# Tuning a nanobody against the ribonuclease VapC

The surface this nanobody covers on VapC, a ribonuclease from an unclassified betaproteobacterium, is made of helices and the loops beside them, with greasy side chains lying among charged ones.

Target sequence: MLVDTGPLVALFHARDRHHEAAKAILQSNPAALVSTWPVITEACHFLGQAGKRALLAFIRRGGLRLEGLTVDDVPQIDELLVRYEKMDFADATLVLAAEKTGISEIFTVDRRDFETHRTRSGRRFRLLLA

Starting nanobody: QVQLQESGGGLVQAGGSLRLSCAASGRTSIIYAIGWFRQAPGKEREFVAAIRWDSGSTKYVDSVKGRFTISRDNSKNTVYLEMNSLKPEDTAVYYCGASVLGIKPVSDESGYDYWGQGTQVTVSS

The two are predicted to dock like this:
Amino acid sequence: MLVDTGPLVALFHARDRHHEAAKAILQSNPAALVSTWPVITEACHFLGQAGKRALLAFIRRGGLRLEGLTVDDVPQIDELLVRYEKMDFADATLVLAAEKTGISEIFTVDRRDFETHRTRSGRRFRLLLA
Amino acid sequence: QVQLQESGGGLVQAGGSLRLSCAASGRTSIIYAIGWFRQAPGKEREFVAAIRWDSGSTKYVDSVKGRFTISRDNSKNTVYLEMNSLKPEDTAVYYCGASVLGIKPVSDESGYDYWGQGTQVTVSS
């Protein structure tokens, strides 16, 4: 499943209001976790140094796979930002990662973040809400 | 993502020994630490011992230091708790837990994300 900023902050910040709900999703879901570096950058903005280091160590152990971004991806990201005026860059990179991987499940803390978004082929996302 | 299976519990006389095993399966590479906790009837689950997956560093509750030893089998995804000089006060259900996030001390029960079913240890006087 793809992982948004909210769940990463919730998992790696023990006092986050979504911490226990995010852990329950992690505990009950056997699927591999996938995200993008822009999402990690956003998550690290909200984490203290201990949280950042724990997140990076988790990635190093293979707890979260990162889907890469290249210059060849820029036209597709631009299309997404044109199509969805309020979409931020990290969200666009997750939609692109969904295209590349065929993953349609997104772990998020807010249903509205991806409820209306579609892949280039028109596929809907299945949301796992913390 | 991680499954845990305890074994090795049983009935033993005071002063005796047991070895508990915690076998990990699934995505075991994501494990940060394995910990042993115990729960006596009418009590809360309490920390016993933990081992860091990567470093092998260990921690013990004071009441078991010198009597209990936690170790990891390098060839298996198995953690052992060797319990010596057992006392009636050690009677409990013993649980192993796996921490994968690494955001809390290894002695903190709330930092463990996956749990085994437990194994009973009974120490008779």
């Amino acid at each position: 499943m793809l992982v948004d900023t909210g769940p990463l902050v919730a998992l790696f910040h023990a006092r986050d209001r979504h911490h226990e709900a995010a852990k329950a999703i992690l505990q009950s879901n056997p699927a591999a976790l996938v995200s993008t570096w822009p999402v990690i950058t956003e998550a690290c903005h909200f984490l203290g140094q201990a949280g950042k280091r724990a997140l990076l160590a988790f990635i190093r152990r293979g707890g979260l796979r990162l889907e890469g971004l290249t210059v060849d991806d820029v036209p597709q990201i631009d299309e997404l930002l044109v199509r969805y005026e309020k979409m931020d860059f990290a969200d666009a990179t997750l939609v692109l990662a969904a295209e590349k991987t065929g993953i349609s499940e997104i772990f998020t803390v807010d249903r509205r973040d991806f409820e209306t978004h579609r892949t280039r082929s028109g596929r809907r996302f299945r949301l796992l809400l913390a | 993502q991680v499954q845990l299976q305890e074994s090795g519990g049983g009935l033993v006389q005071a002063g005796g020994s047991l070895r508990l095993s915690c076998a990990a399966s699934g995505r075991t590479s994501i494990i940060y630490a394995i910990g042993w906790f115990r729960q006596a009837p009418g009590k809360e689950r309490e920390f016993v011992a933990a081992i860091r997956w990567d470093s092998g560093s260990t921690k013990y509750v004071d009441s078991v230091k010198g009597r209990f030893t936690i170790s990891r089998d390098n060839s298996k995804n198995t953690v052992y708790l060797e319990m010596n000089s057992l006392k009636p006060e050690d009677t409990a259900v013993y649980y192993c837990g796996a921490s994968v996030l690494g955001i809390k001390p290894v002695s903190d029960e709330s930092g463990y994300d996956y749990w085994g079913q437990g194994t009973q240890v009974t120490v008779s006087s």

Everything described here, structures and outcomes alike, is computed rather than measured. Residues are numbered sequentially along each chain, not by an antibody scheme.

At the start, the binder's CDR3 loop lays V100, L101 and I103 over a hydrophobic patch formed by the target's L11, F12, A14 and F58. Later in that loop, S110, D113 and Y114 meet the target's K23, L26 and Q27, while CDR1 runs along target residues R61 to G63. Each round makes several replacements in the binder and is compared with the current lead, initially this starting design.

Round 1. For the I30Y+L101I+Y114A variant, the interface is predicted to bind far worse. In the lead, I30 rests against the target's G63, L101 covers L11 and F12, and Y114 hydrogen-bonds to the backbone of L26. The variant has no reliable placement on the target, so we can't tell which disturbance matters most.

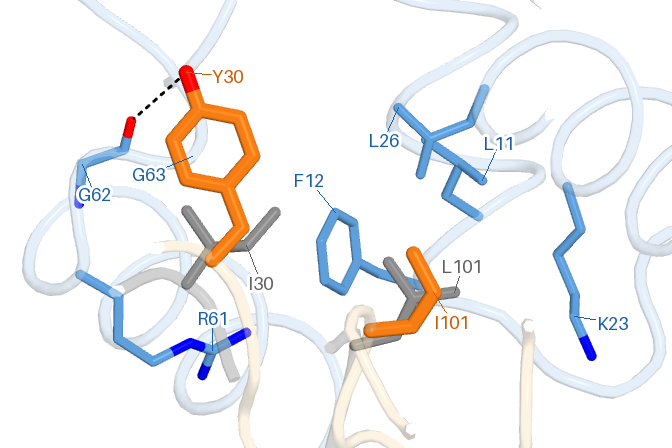
Binder replacements L101I and I30Y near L11, F12 and R61 to G63, with old side chains in gray, new ones in orange and target residues in blue. Only one of the repeated predictions is pictured each time, with dashes for its possible hydrogen bonds; the discussion ignores those that don't recur across predictions.

Round 2. I30A+V100E+I103L appears detrimental to predicted binding. A30 trades the target's G63 for F58, L103 keeps F12 but loses A14, and the binder's Q1 and R27 move their hydrogen bonds to the target's L26. E100 sits against the target's L26 and F58, greasy company that plausibly suits a carboxylate poorly.

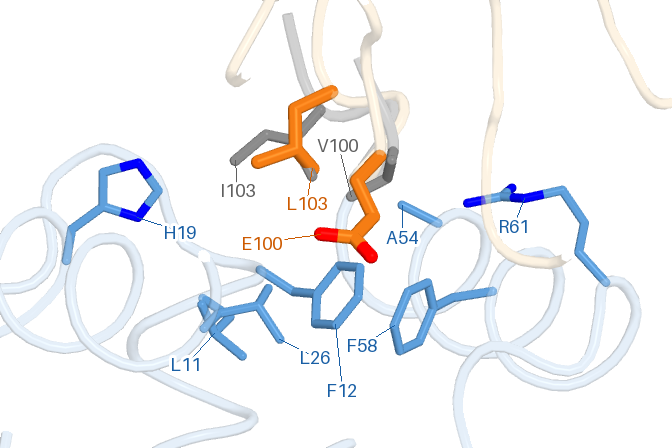
I103L and V100E with the target's F12, L26, F58 and R61.

Round 3. Should S55G+I103V+G111A be adopted, the target is expected to be held about equally tightly. Positions 55 and 111 make no lasting contact before or after. The shorter V103 keeps the target's F12 and releases A14, while the binder's K104 picks up A14 and a salt bridge to E20, perhaps compensating. The starting design remains the lead.

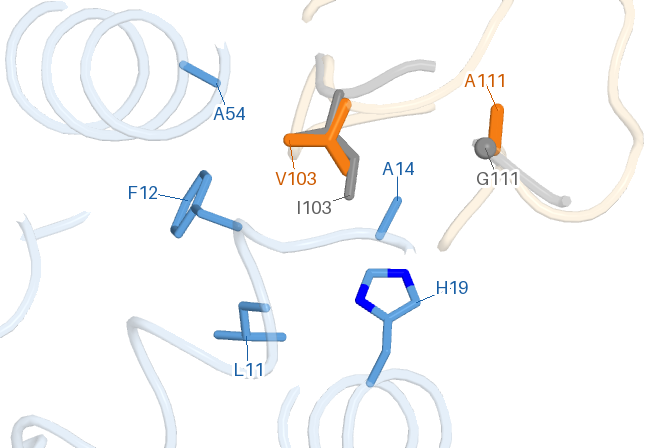
I103V and G111A with the target's L11, F12, A14 and H19.

Round 4. Swapping in Y32D+L101N+D113K leaves a far weaker predicted binder, with no dependable docked structure. Y32 only grazes the target's R61 in the lead, but the other replacements have clear chemical drawbacks. Asparagine offers a polar amide to the target's L11 and F12, and lysine puts a positive charge where D113 pairs with K23.

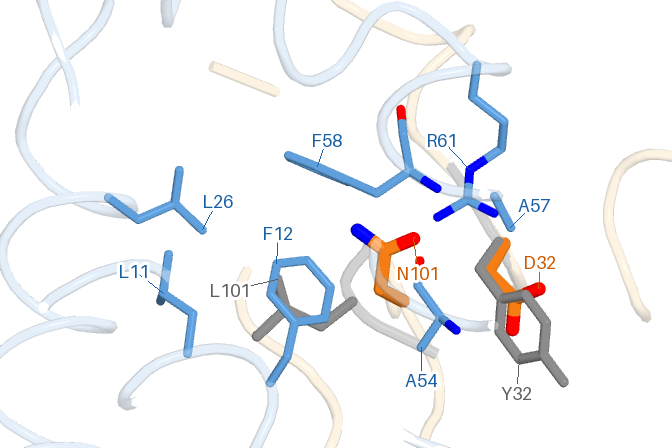
L101N and Y32D, overlaid on the earlier design's pose, with the target's L11, F12 and R61.

Round 5. The D54E+S110R+D113N variant is predicted to bind better, and becomes the current lead. D54 in CDR2 has no steady partner, whereas glutamate, one carbon longer, reaches the target's R60 to form a salt bridge. R110 preserves the backbone hydrogen bond to the target's K23. N113 gives up the salt bridge to K23, instead lying against Q27 and hydrogen-bonding to it. The new ion pair is a plausible source of the gain, though it isn't tested alone.

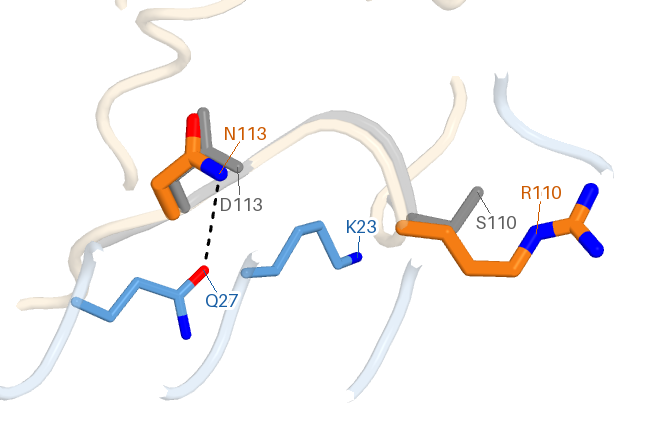
D113N and S110R with the target's K23 and Q27.

Round 6. S29N+G102Y+Y114L looks severely detrimental in the prediction, which finds no convincing pose. In the lead, S29 hydrogen-bonds to the backbone of the target's R61, Y114 leans on Q27, and G102 just brushes A54. A tyrosine ring may not fit where glycine comes that close.

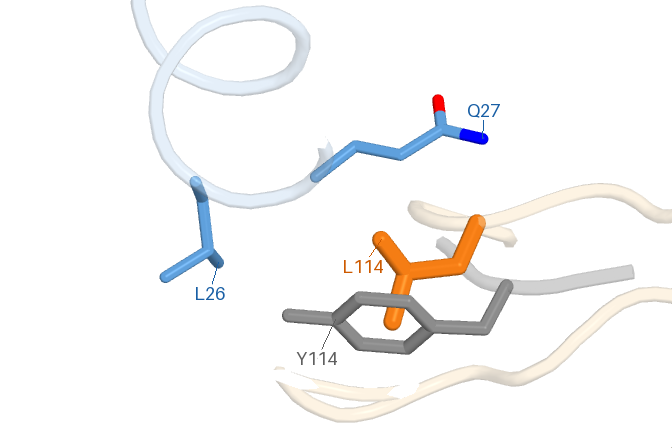
Y114L with the target's L26 and Q27.

Round 7. With R27H+Y32L+I103L, the target is expected to be held far more weakly. H27 keeps the hydrogen bond to the backbone of the target's G62, and L32 makes fuller contact with R61 than tyrosine does. L103 again loses A14, and the binder's N113 lets go of Q27. These modest shifts don't explain so large a drop.

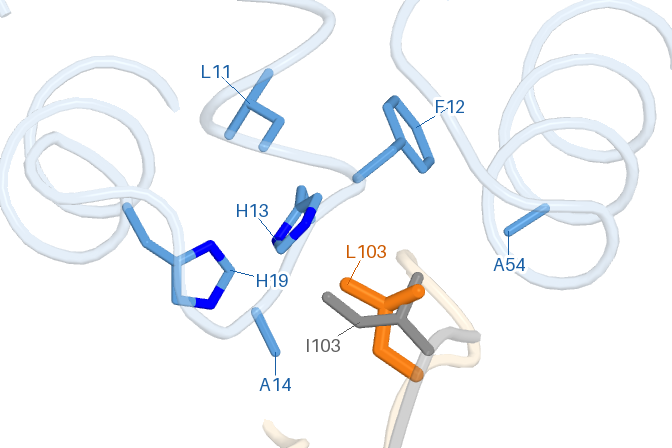
I103L with the target's L11, F12, A14 and H19.

Round 8. Introducing G102K+I103L+R110K makes for a much weaker binder in the model, and its position on the target becomes uncertain. R110K conserves the charge near the target's K23, while I103L reshapes the side chain over F12 and A14. G102K is the most drastic change, and may crowd the target's A54 or restrict a loop that relies on glycine's flexibility.

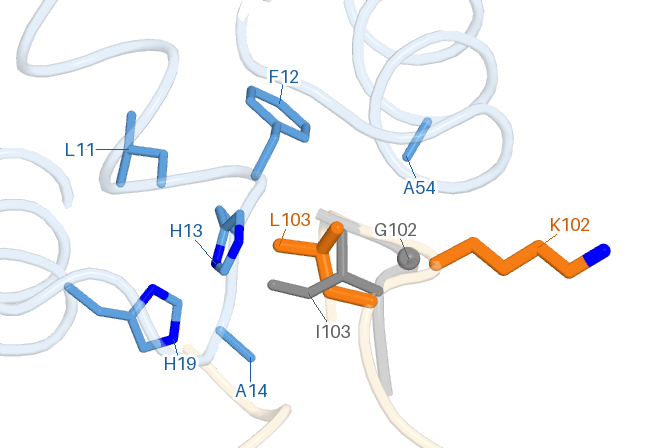
I103L and G102K, overlaid on the earlier design's pose, with the target's F12, A14 and A54.

Round 9. For V100I+I103V+G111A+N113L, the modelled interface binds better, and this variant takes over as the lead. I100 retains the target's F58 and R61, V103 touches both F12 and A14, and A111 stays clear. L113 now lies across K23, L26 and Q27, with a backbone hydrogen bond to Q27, while the binder's Y114 eases away. Leucine probably suits this spot because the stems of lysine and glutamine offer nonpolar surface beside L26. Since I103V and G111A were part of a neutral set in round 3, I100 and L113 are the likelier contributors.

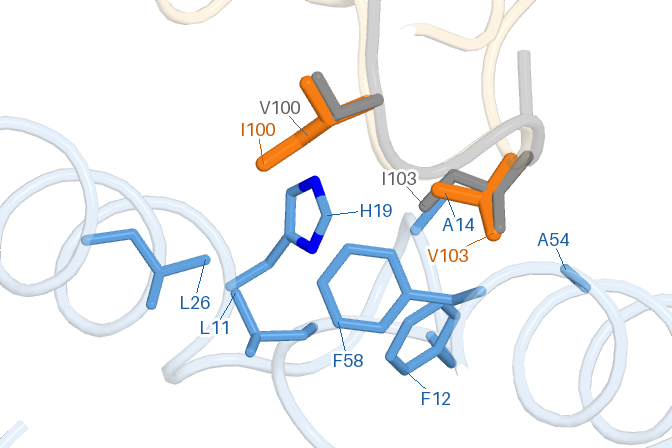
I103V and V100I with the target's F12, A14, L26 and F58.

Round 10. L101R+G102R+V103Y appears highly detrimental to computed binding, leaving no trustworthy complex. The lead presents a compact, nonpolar loop tip to the target's L11, F12 and A14. Arginines and a tyrosine bring charge and bulk that this patch probably can't accommodate.

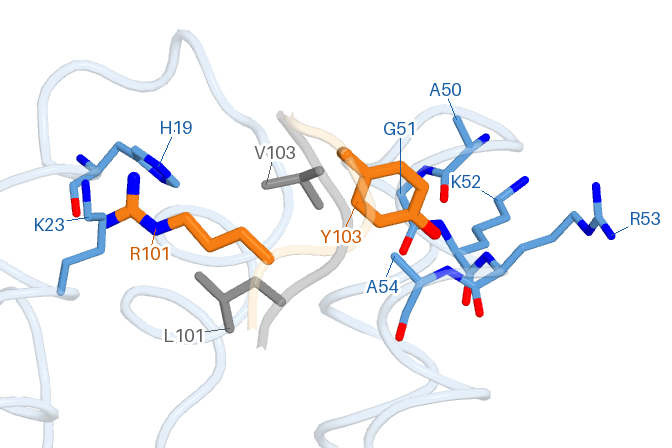
L101R and V103Y, overlaid on the earlier design's pose, with the target's H19, K23 and A50 to A54.

Round 11. If S29W+V103M+Y114F is adopted, the predicted hold on the target weakens. W29 touches the target's G62 but lacks serine's hydrogen bond to the R61 backbone. M103 keeps F12 and stretches toward G51 and A54, and both it and the binder's K104 lose A14. F114 settles more closely against L26 and Q27, but the added contacts apparently don't repay the losses.

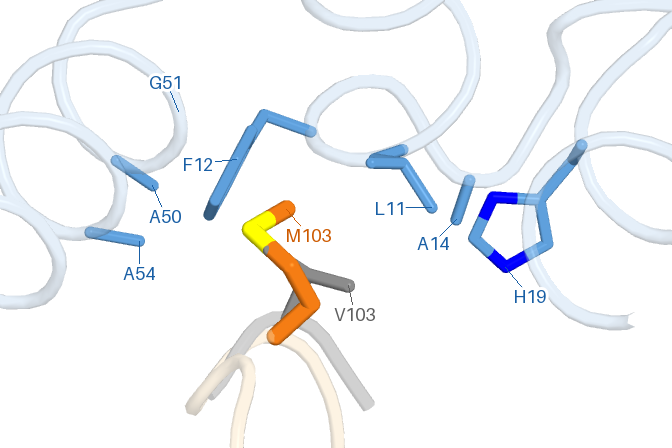
V103M with the target's F12, A14, G51 and A54.

Round 12. Swapping in S29N+Y32F+L113F leaves a binder predicted to be about as good, so the lead is unchanged. N29 still hydrogen-bonds to the backbone of the target's R61, F32 only skims that residue as tyrosine does, and F113 covers the same K23, L26 and Q27 as leucine. Each keeps its predecessor's role, which also suggests that S29N was not the main trouble in round 6.

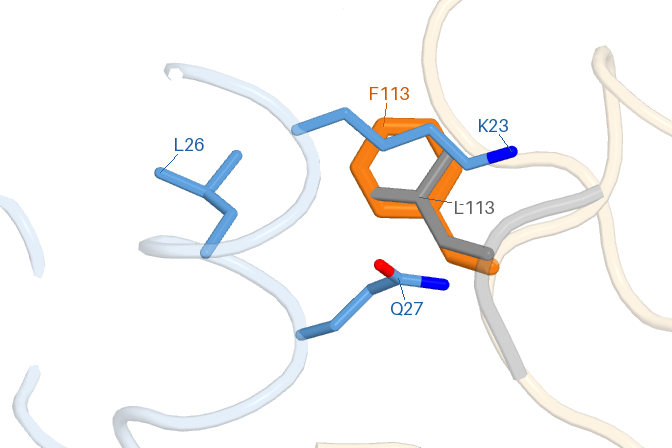
L113F with the target's K23, L26 and Q27.

Round 13. The I31D+E54Q+R110E variant is computed to bind far worse, and doesn't settle into a credible pose. Neutral glutamine can't reproduce the salt bridge from E54 to the target's R60, and E110 brings a negative charge near E20. Aspartate also replaces I31, which only grazes R61 but may help shape CDR1.

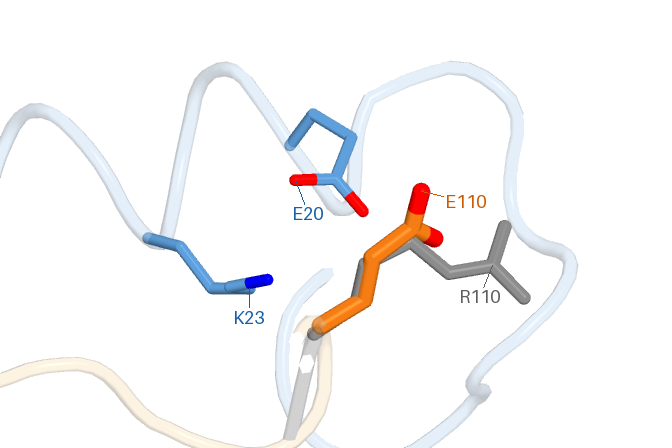
R110E, overlaid on the earlier design's pose, with the target's E20 and K23.

Round 14. S29T+E54L+L101A+Y114R appears strongly detrimental to predicted binding, and the docking is again unreliable. L54 can't pair with the target's R60, and alanine is probably too short to cover L11 and F12 as L101 does. Threonine keeps a hydroxyl at position 29, near R61, while arginine replaces a ring lightly touching L26 and Q27. The blame can't be apportioned.

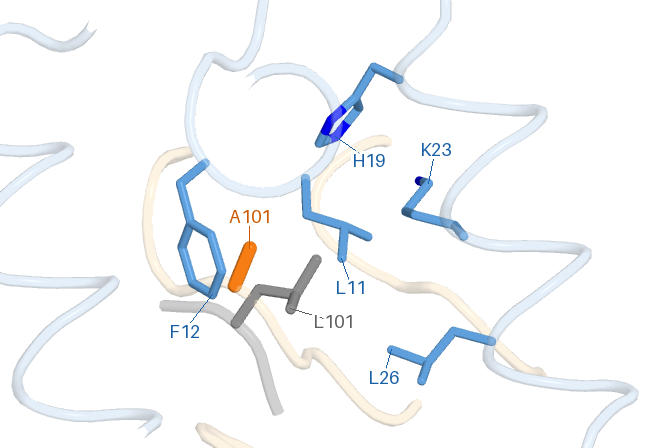
L101A with the target's L11, F12, K23 and L26.

Round 15. Should R52E+S99D+K104I be adopted, the target is expected to be held more tightly, so these replacements join the lead. I104 extends lysine's contact with the target's A14 to include H19, while V103 relinquishes A14. Positions 52 and 99 have no steady contact before or after. Wider hydrophobic coverage may help, as may a more negative binder facing the target's K23, R60 and R61, but the round doesn't separate these effects.

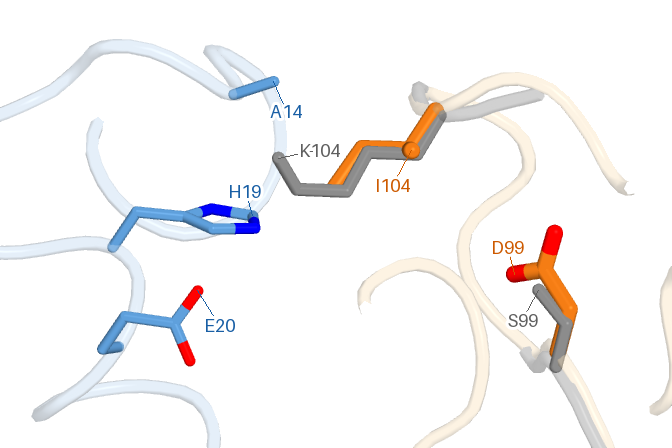
K104I and S99D with the target's A14, H19 and E20.

Round 16. Introducing I30E+I31E+G102Y yields a far weaker predicted binder with no well-defined pose. In the lead, I30 lies against the target's G63 and I31 skims R61. Glutamates might seem natural beside an arginine, but they remove nonpolar surface from CDR1, and tyrosine may again crowd the target's A54.

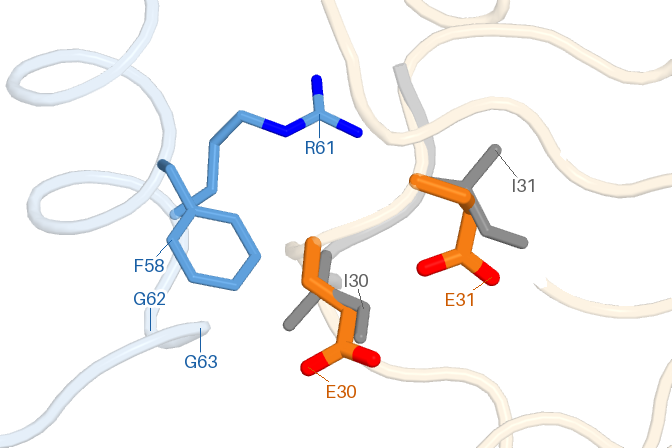
I30E and I31E with the target's F58 and R61 to G63.

The best design overall is the lead from round 15, predicted to bind far better than the start and with a confidently modelled interface. It carries R52E+D54E+S99D+V100I+I103V+K104I+S110R+G111A+D113L.

Final nanobody: QVQLQESGGGLVQAGGSLRLSCAASGRTSIIYAIGWFRQAPGKEREFVAAIEWESGSTKYVDSVKGRFTISRDNSKNTVYLEMNSLKPEDTAVYYCGADILGVIPVSDERAYLYWGQGTQVTVSS

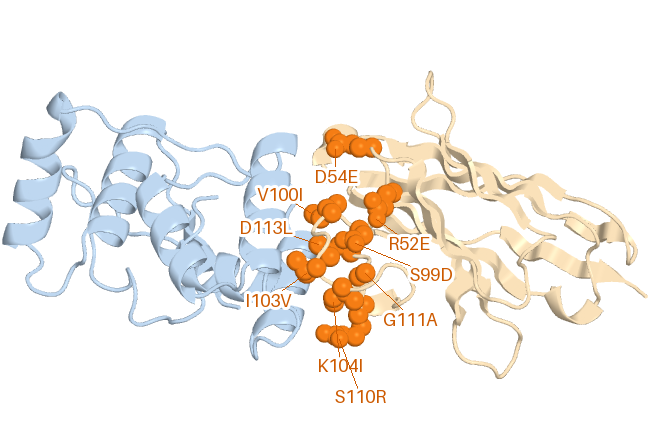
The final complex, with the target in pale blue, the binder in pale orange and side chains that differ from the start as orange spheres.

So what does VapC want from a binder? The predictions favor aliphatic side chains in CDR3: I100 on the target's F58, L101 on L11 and F12, V103 on F12, and I104 on A14 and H19. Position 113 takes leucine or phenylalanine across the target's K23, L26 and Q27.

Polar contacts frame that core. The models favor glutamate at binder position 54 for the target's R60, and a small hydrogen-bond donor at 29 for the R61 backbone. The binder's R27 bonds to the G62 backbone, and in the final design R110 pairs with E20, despite sitting close to the like-charged K23.

The predictions argue against replacing the binder's L101 or G102, since every set that does so fares far worse. Sets that replace I30 or Y114, remove the charge of E54, put acids at 31, 100 or 110, or put leucine, methionine or tyrosine at 103 also lose ground. Because replacements always come in groups, these are patterns to heed rather than verdicts on single residues.